# Substitutions in a nanobody against a BrnT family toxin

The target is a BrnT family toxin from Pseudomonadota.

Target sequence: MEISFDPAKSERNVRERGLPFTMAREFEWDSAVIEEDVRVDYGERRYCAFGYIAVRLFALVFTPRAGKIHVISLRKANSREVKRYAET

Starting nanobody, numbered sequentially along the chain: QVKLEESGGGLVQAGGSLRLSCAASGSTSDIILMGWFRQAPGKEREFVADITYNDNVKYYADSVKGRFTIYRDNYKNTVYLQMNSLKPEDTAVYYCNALGLDGVKNYWGQGTQVTVSS

Here is the predicted structure of the unmutated complex.
Amino acid sequence: MEISFDPAKSERNVRERGLPFTMAREFEWDSAVIEEDVRVDYGERRYCAFGYIAVRLFALVFTPRAGKIHVISLRKANSREVKRYAET
Amino acid sequence: QVKLEESGGGLVQAGGSLRLSCAASGSTSDIILMGWFRQAPGKEREFVADITYNDNVKYYADSVKGRFTIYRDNYKNTVYLQMNSLKPEDTAVYYCNALGLDGVKNYWGQGTQVTVSS
């Protein structure tokens, strides 16, 4: 899957979490659980995907753009989210 | 599965207008984004415009801003590209594109030729 992102946001995520947005290229979309992110009005439609990169579950926030997944944030899933994913 | 059918291409004089249409059929409830790309001879396919399916957020390539308008008809599962003030450099095959949420897959139409003569 082809992705795009703001390089400055990716660099911040590396500093704060050790997770470059380029990792999203390895995201396992076929098994992902995807929901629309309605927590805050962003002025655009955002989606939160829970899916694996290698053996670990991640939360990837994205918006669709130009036929690509535009990555907004990437973090490790917390324990509650891992449990919810397993129950799905 | 989503099938896309483009129409509305043709030959037009510089400064003229055309409207492209793209009708989606099949698993259309899965679509989250529809739009247009174009490919001129000897060039790579480039983004033109797209529109999100639920909230109608629109994005345009810089080269077409102010001249092209994308919009959709929810009842017909159809996306339109109104192309005004056409230039010879707009000559290309225009491809409809849809992004489906399940498996995050891109779907492509067959393309429609737009030729702008000076």

Every structure and every binding effect described here was computed; nothing was measured at the bench.

## 1. Leucine 101 to isoleucine, asparagine 106 to arginine

Both residues sit in CDR3. In the parent sequence, Leu101 packed against the target's Ile34 and Tyr47, while Asn106 only grazed its Gly67. Binding of the target by this double mutant was predicted to improve, so both substitutions were carried forward. Ile101 kept the same two contacts, Arg106 hydrogen-bonded to the backbone of Gly67, and the binder's Phe37 now packed on that glycine too. The longer, polar arginine probably made the new bond possible, but the pair was tested together and the credit can't be divided.

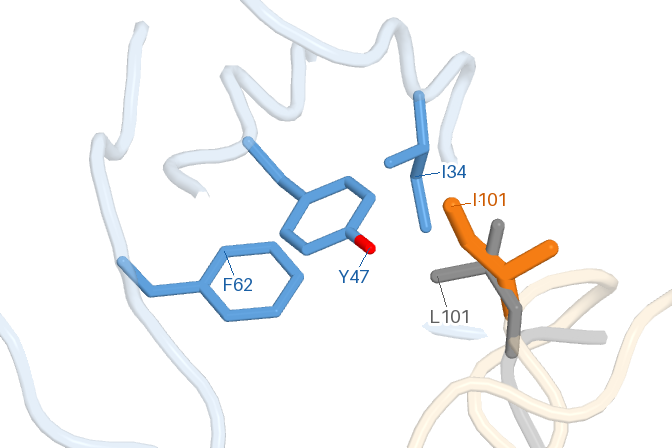
Leucine 101 to isoleucine near the target's Ile34, Tyr47 and Phe62, with the old side chain in gray, the new one in orange and the target in blue. Dashes in these pictures mark polar contacts in a single prediction; only those that persist from model to model count as bonds in the text.

## 2. Tyrosine 59 to lysine, glycine 103 to phenylalanine

Tyr59, in CDR2, hydrogen-bonded to the target's Arg65 and packed on Arg65 and Ala66. Gly103, in CDR3, lightly touched Trp29 and Asp30. With both substitutions in place, binding was predicted to be far worse, and the parent sequence was kept. The model found no dependable placement for the mutant. Lysine would bring a positive charge to the already positive Arg65, and phenylalanine would add bulk where there had been no side chain. Either could be to blame.

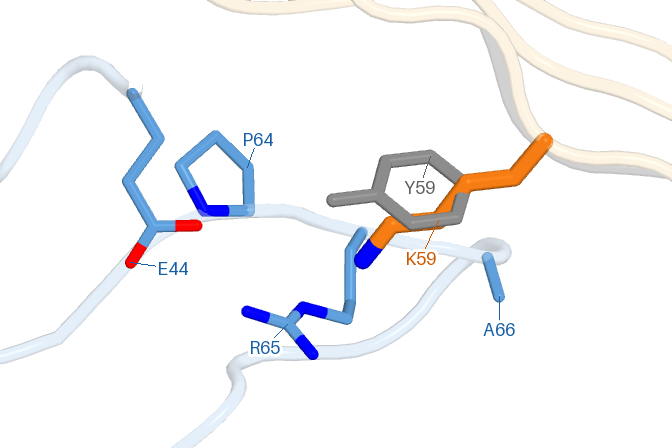
Tyrosine 59 to lysine, laid onto the earlier pose, near the target's Glu44, Pro64, Arg65 and Ala66.

## 3. Aspartate 55 to glycine

Asp55, in CDR2, packed on the target's Arg45 and hydrogen-bonded to its backbone. As for the glycine mutant, it ended up binding much worse in the prediction, and Asp55 stayed. No reliable pose came out of the modelling. Glycine has no side chain with which to make that hydrogen bond, and it also removes a negative charge from beside an arginine, which probably explains the loss.

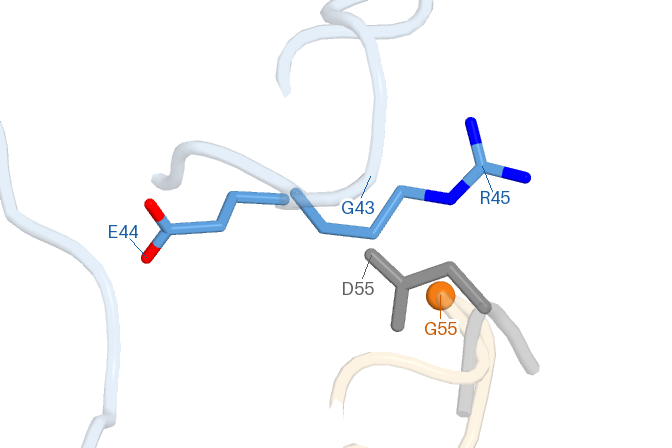
Aspartate 55 to glycine near the target's Gly43, Glu44 and Arg45.

## 4. Asparagine 54 to glutamate, tyrosine 59 to arginine

Both positions are in CDR2. Asn54 packed on the target's Arg45; Tyr59 held its hydrogen bond to Arg65 and its packing on Arg65 and Ala66. The predicted consequence for complex formation was a large loss, so neither substitution was kept. Again the model could not place the mutant with confidence. Arginine 59 would face the target's Arg65 with a like charge, which is a plausible cause, but glutamate 54 changed at the same time and its share is unknown.

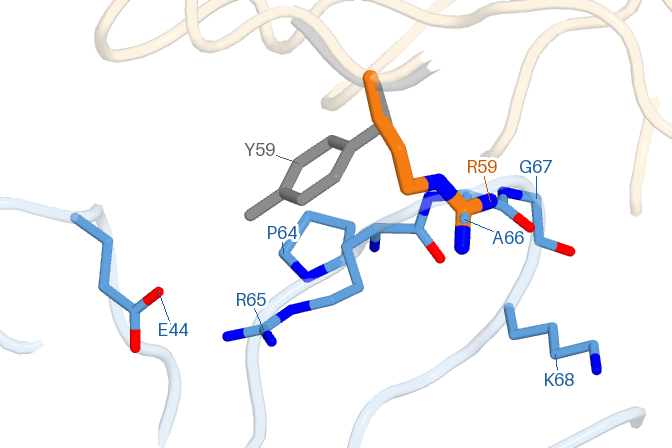
Tyrosine 59 to arginine, laid onto the earlier pose, near the target's Pro64, Arg65, Ala66 and Lys68.

## 5. Tyrosine 59 to glutamine

This mutant changed Tyr59 alone, with the same starting contacts on Arg65 and Ala66. Binding to the target was predicted to be essentially unaffected, and the parent sequence kept its tyrosine. Gln59 still packed on Arg65 and Ala66, though the hydrogen bond to Arg65 was gone. Glutamine is polar but uncharged, so it presumably avoids the repulsion a positive side chain would meet here.

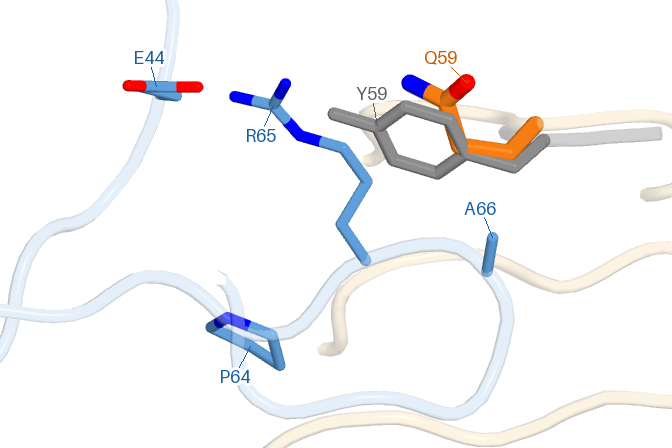
Tyrosine 59 to glutamine near the target's Glu44, Pro64, Arg65 and Ala66.

## 6. Aspartate 50 to serine

Asp50, in CDR2, packed on the target's Ala66 and hydrogen-bonded to the backbone of Ala66 and Gly67. Binding after the serine substitution was predicted to deteriorate badly, and Asp50 was retained. The modelled complex had no trustworthy arrangement. Serine can hydrogen-bond, but it is shorter and carries no charge, so it probably could not stand in for aspartate.

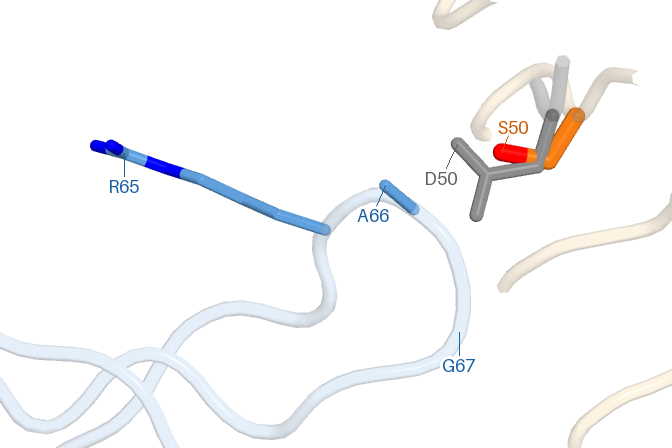
Aspartate 50 to serine near the target's Arg65, Ala66 and Gly67.

## 7. Glycine 103 to aspartate

Gly103, in CDR3, made only light contact with the target's Trp29 and Asp30. The aspartate mutant ended up binding far worse in the prediction, so the glycine remained. The computed pose was not dependable. A likely reason is charge: the substitution puts a second acidic group close to the target's Asp30.

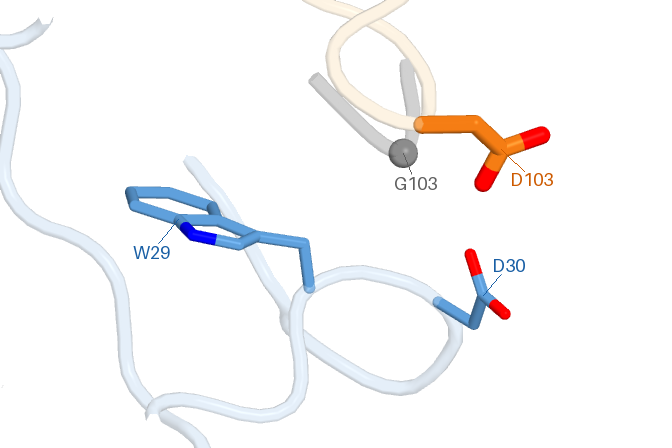
Glycine 103 to aspartate near the target's Trp29 and Asp30.

## 8. Isoleucine 101 to valine

Ile101, introduced in the first mutant, packed on the target's Ile34 and Tyr47 from CDR3. With valine there instead, binding was predicted to be worse, though not drastically, and isoleucine was kept. The model lost confidence in how the two proteins fit together. Valine is just as greasy in character but smaller, so it probably covers less of this hydrophobic patch.

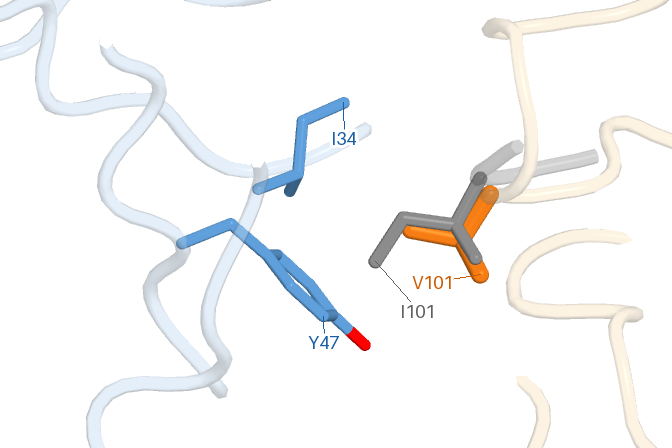
Isoleucine 101 to valine near the target's Ile34 and Tyr47.

## 9. Aspartate 50 to glutamate

The parent residue still packed on Ala66 and bonded to the backbone of Ala66 and Gly67. The predicted consequence of glutamate for complex formation was a large loss, and the parent sequence did not change. No convincing pose was obtained. Since glutamate keeps the negative charge, its extra length is the likelier problem.

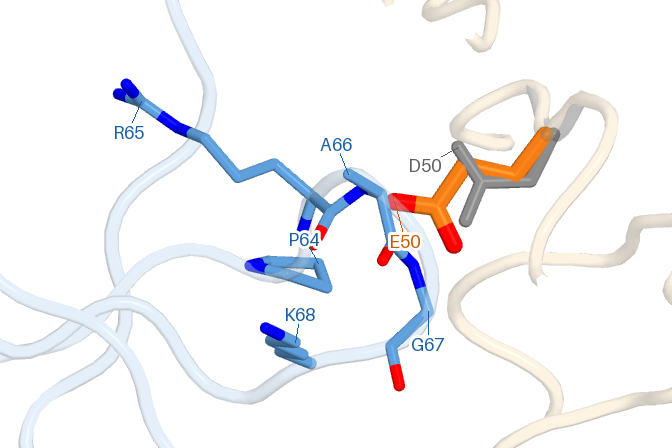
Aspartate 50 to glutamate, laid onto the earlier pose, near the target's Arg65, Ala66, Gly67 and Lys68.

## 10. Valine 104 to isoleucine

Val104, in CDR3, packed on the target's Met1, Trp29 and Ile69. Binding of the target by the isoleucine mutant was predicted to improve, and Ile104 joined the parent sequence. It held all three contacts and added Ile34 and Phe62. The slightly larger hydrophobic side chain probably fills more of this greasy pocket.

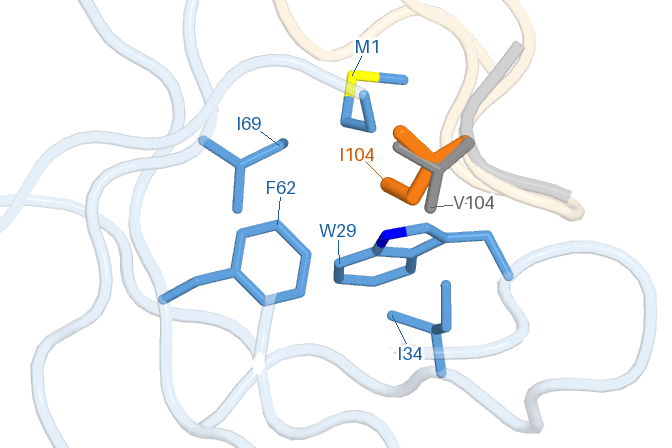
Valine 104 to isoleucine near the target's Met1, Trp29, Ile34, Phe62 and Ile69.

## 11. Aspartate 50 to glutamate, with isoleucine 104 present

This repeated the ninth mutant's substitution in the newer parent sequence, where Asp50 had the same contacts. Binding was predicted to be worse, a clear loss but a smaller one than before, and aspartate stayed. This time Glu50 kept its packing and both backbone hydrogen bonds. Elsewhere, Leu99 gained packing on Pro64, but Ile32 lost its contact there and Asp55 lost its bond to the backbone of Arg45. The longer side chain may have disturbed its neighbors.

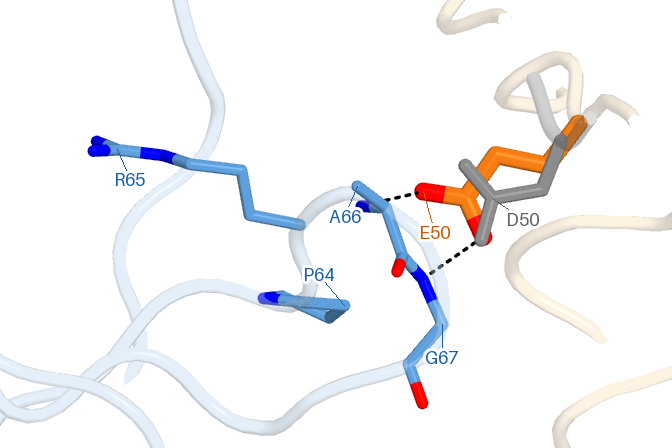
Aspartate 50 to glutamate near the target's Pro64, Arg65, Ala66 and Gly67.

## 12. Asparagine 54 to aspartate

Asn54 packed on the target's Arg45. As for the aspartate mutant, it was expected to bind about as well as before, and asparagine was kept. Asp54 maintained the packing and added a salt bridge to Arg45. Opposite charges explain the new contact, but the contacts don't show why it brought no predicted benefit.

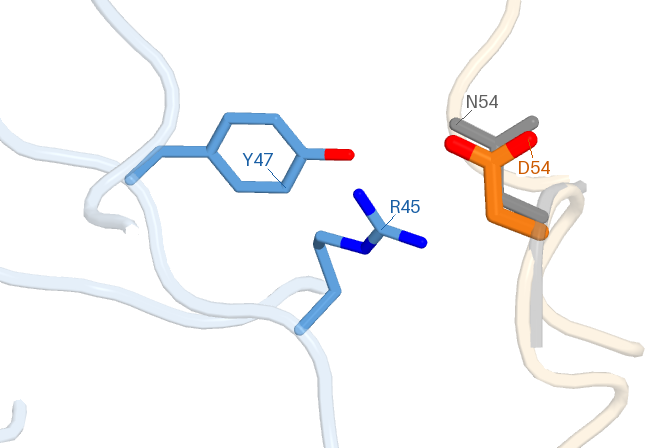
Asparagine 54 to aspartate near the target's Arg45 and Tyr47.

## 13. Lysine 105 to arginine

Lys105, in CDR3, had no steady contact with the target. Predicted binding remained comparable after the substitution, and lysine stayed. Arg105 made no lasting contact either. Swapping one positive side chain for another probably changed little.

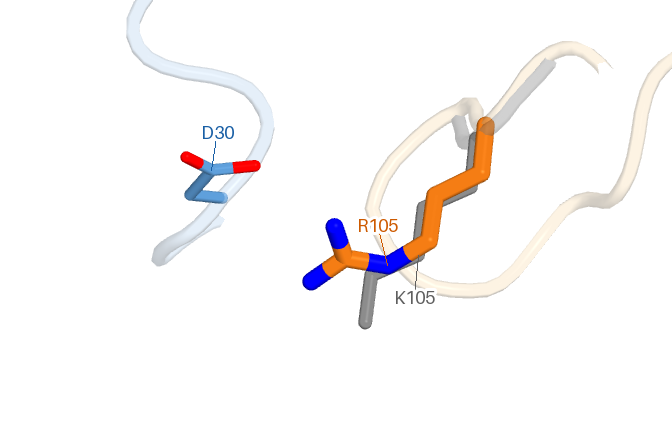
Lysine 105 to arginine near the target's Asp30.

## 14. Tyrosine 53 to serine

Tyr53, in CDR2, had no steady contact with the target. The serine mutant was predicted to bind better, and Ser53 entered the parent sequence. The new residue did not touch the target either; the one recorded gain was Leu33 packing on Arg65. The contacts don't really explain this improvement.

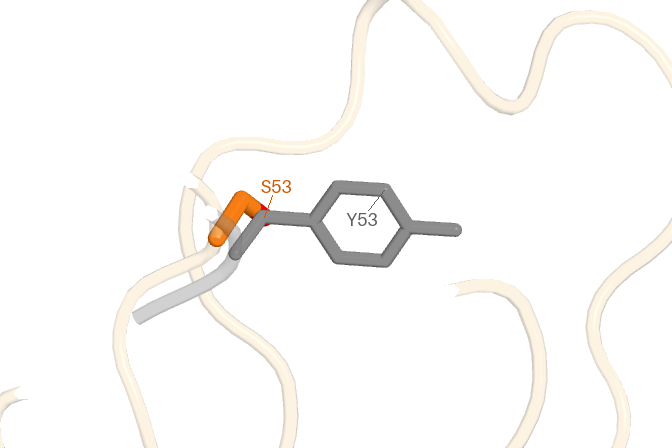
Tyrosine 53 to serine, with no target residue close enough to be drawn.

## 15. Leucine 99 to isoleucine

Leu99, in CDR3, just brushed the target's Met1 and Ile69. The predicted consequence for complex formation was a gain, and Ile99 was carried forward. It now packed on Met1, as did Arg106. The two side chains are equally hydrophobic in kind, so the difference probably lies in how the branched isoleucine fits against Met1.

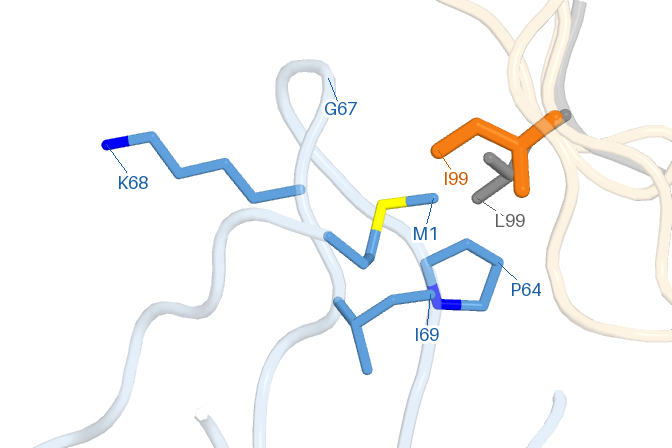
Leucine 99 to isoleucine near the target's Met1, Pro64, Gly67, Lys68 and Ile69.

## 16. Leucine 33 to serine

Leu33, in CDR1, packed on the target's Pro64, Arg65 and Gly67. With serine, binding was predicted to be about the same, and leucine was retained. Ser33 touched only Pro64, and Ile99 lost Met1, while Phe47 picked up packing on Gly67. That new contact may have partly compensated for the smaller side chain.

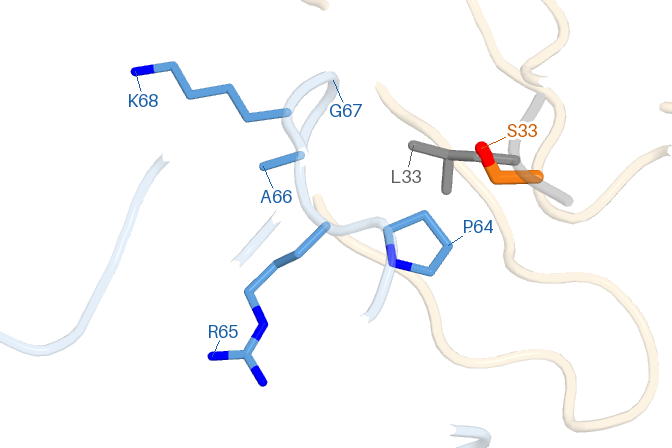
Leucine 33 to serine near the target's Pro64, Arg65, Ala66, Gly67 and Lys68.

## 17. Asparagine 54 to aspartate, in the later parent sequence

By this stage Asn54 hydrogen-bonded to the target's Tyr47. Binding after the substitution was again predicted to remain comparable, and asparagine stayed. Asp54 packed on Arg45 and formed a salt bridge with it, but the bond to Tyr47 was gone. One polar contact probably offset the other.

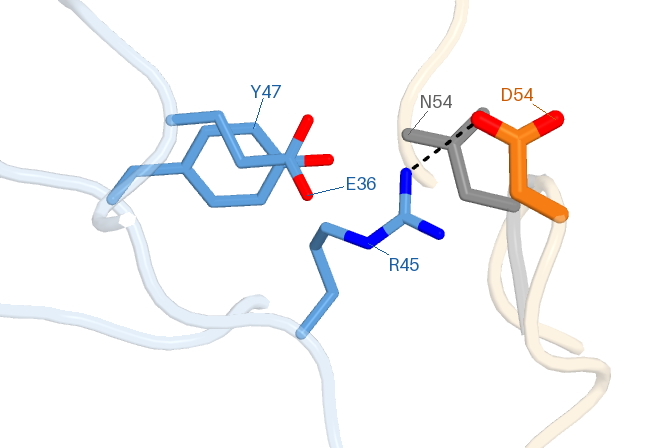
Asparagine 54 to aspartate near the target's Glu36, Arg45 and Tyr47.

## 18. Aspartate 50 to glycine

Asp50 still packed on Ala66 and bonded to the backbone of Ala66 and Gly67. The glycine mutant was predicted to bind far worse, and aspartate was kept. The model gave no firm pose. Glycine has no side chain to supply those contacts, which is the likely reason.

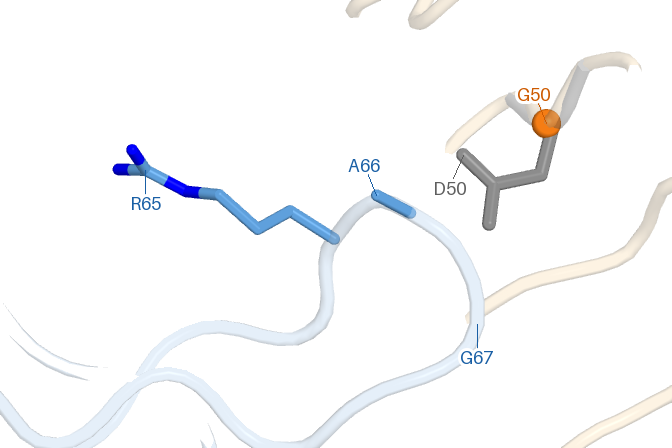
Aspartate 50 to glycine, laid onto the earlier pose, near the target's Arg65, Ala66 and Gly67.

## 19. Glycine 103 to methionine, arginine 106 to glutamine

Gly103 grazed the target's Trp29 and Asp30; Arg106 packed on Met1 and hydrogen-bonded to the backbone of Gly67. Binding by this double mutant was predicted to deteriorate severely, and neither substitution was kept. Met103 did pack on Trp29, Phe62 and Ile69, and Gln106 held Met1. However, the bond to Gly67 disappeared, as did Leu33's packing there and a salt bridge from Lys105 to Asp30. Those losses may outweigh the added packing, but the two substitutions can't be separated.

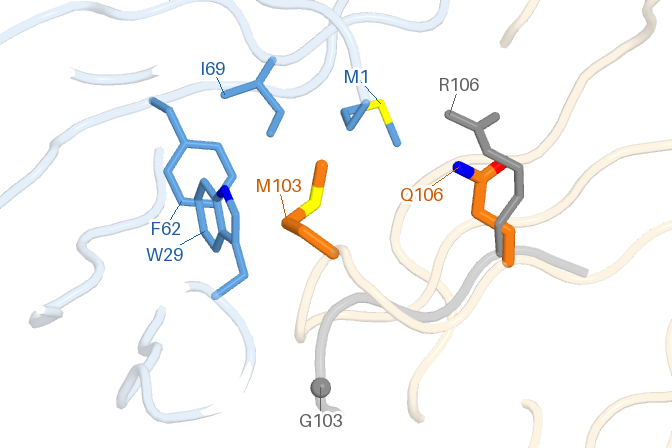
Glycine 103 to methionine and arginine 106 to glutamine near the target's Met1, Trp29, Phe62 and Ile69.

## The final sequence

The best design was the fifteenth mutant, carrying Ser53, Ile99, Ile101, Ile104 and Arg106. It was predicted to bind far better than the starting nanobody.

Final sequence: QVKLEESGGGLVQAGGSLRLSCAASGSTSDIILMGWFRQAPGKEREFVADITSNDNVKYYADSVKGRFTIYRDNYKNTVYLQMNSLKPEDTAVYYCNAIGIDGIKRYWGQGTQVTVSS

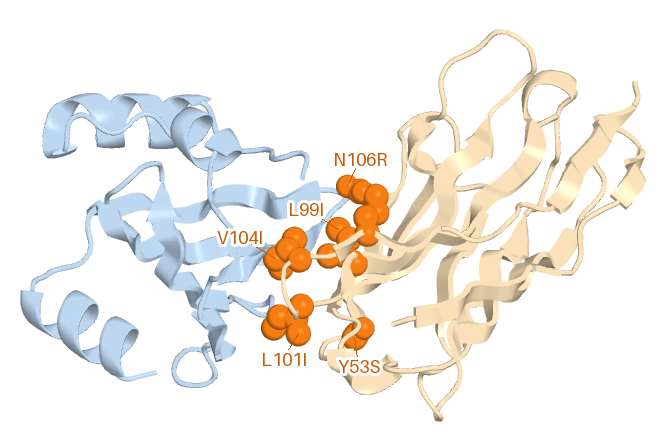
The whole final complex, with the target in pale blue, the binder in pale orange and the side chains that differ from the start as orange spheres.

## What this target wants from a binder

The predictions favor a hydrophobic CDR3 against the target's greasy surface. Isoleucine at 104 suits Met1, Trp29, Ile34, Phe62 and Ile69, and isoleucine at 99 suits Met1. At 101, isoleucine was favored over valine; its advantage over leucine is less certain, because it arrived together with Arg106.

In CDR2, keep aspartate at 50: serine, glycine and glutamate were all predicted to be worse there. Aspartate also looks important at 55, though only glycine was tried. Position 59, facing Arg65, tolerated glutamine in place of tyrosine. Lysine and arginine are best avoided there, with the caveat that both were tested alongside other changes.

Leave glycine at 103. Aspartate alone was predicted to be very harmful, and the phenylalanine and methionine mutants, each with a second substitution, fared no better. Arginine at 106 is a reasonable choice for reaching the backbone of Gly67, although its own contribution was never isolated.

Positions 33, 54 and 105 look more forgiving: serine, aspartate and arginine, respectively, made little predicted difference. Finally, serine at 53 was favored without touching the target, a reminder that a contact list doesn't explain everything.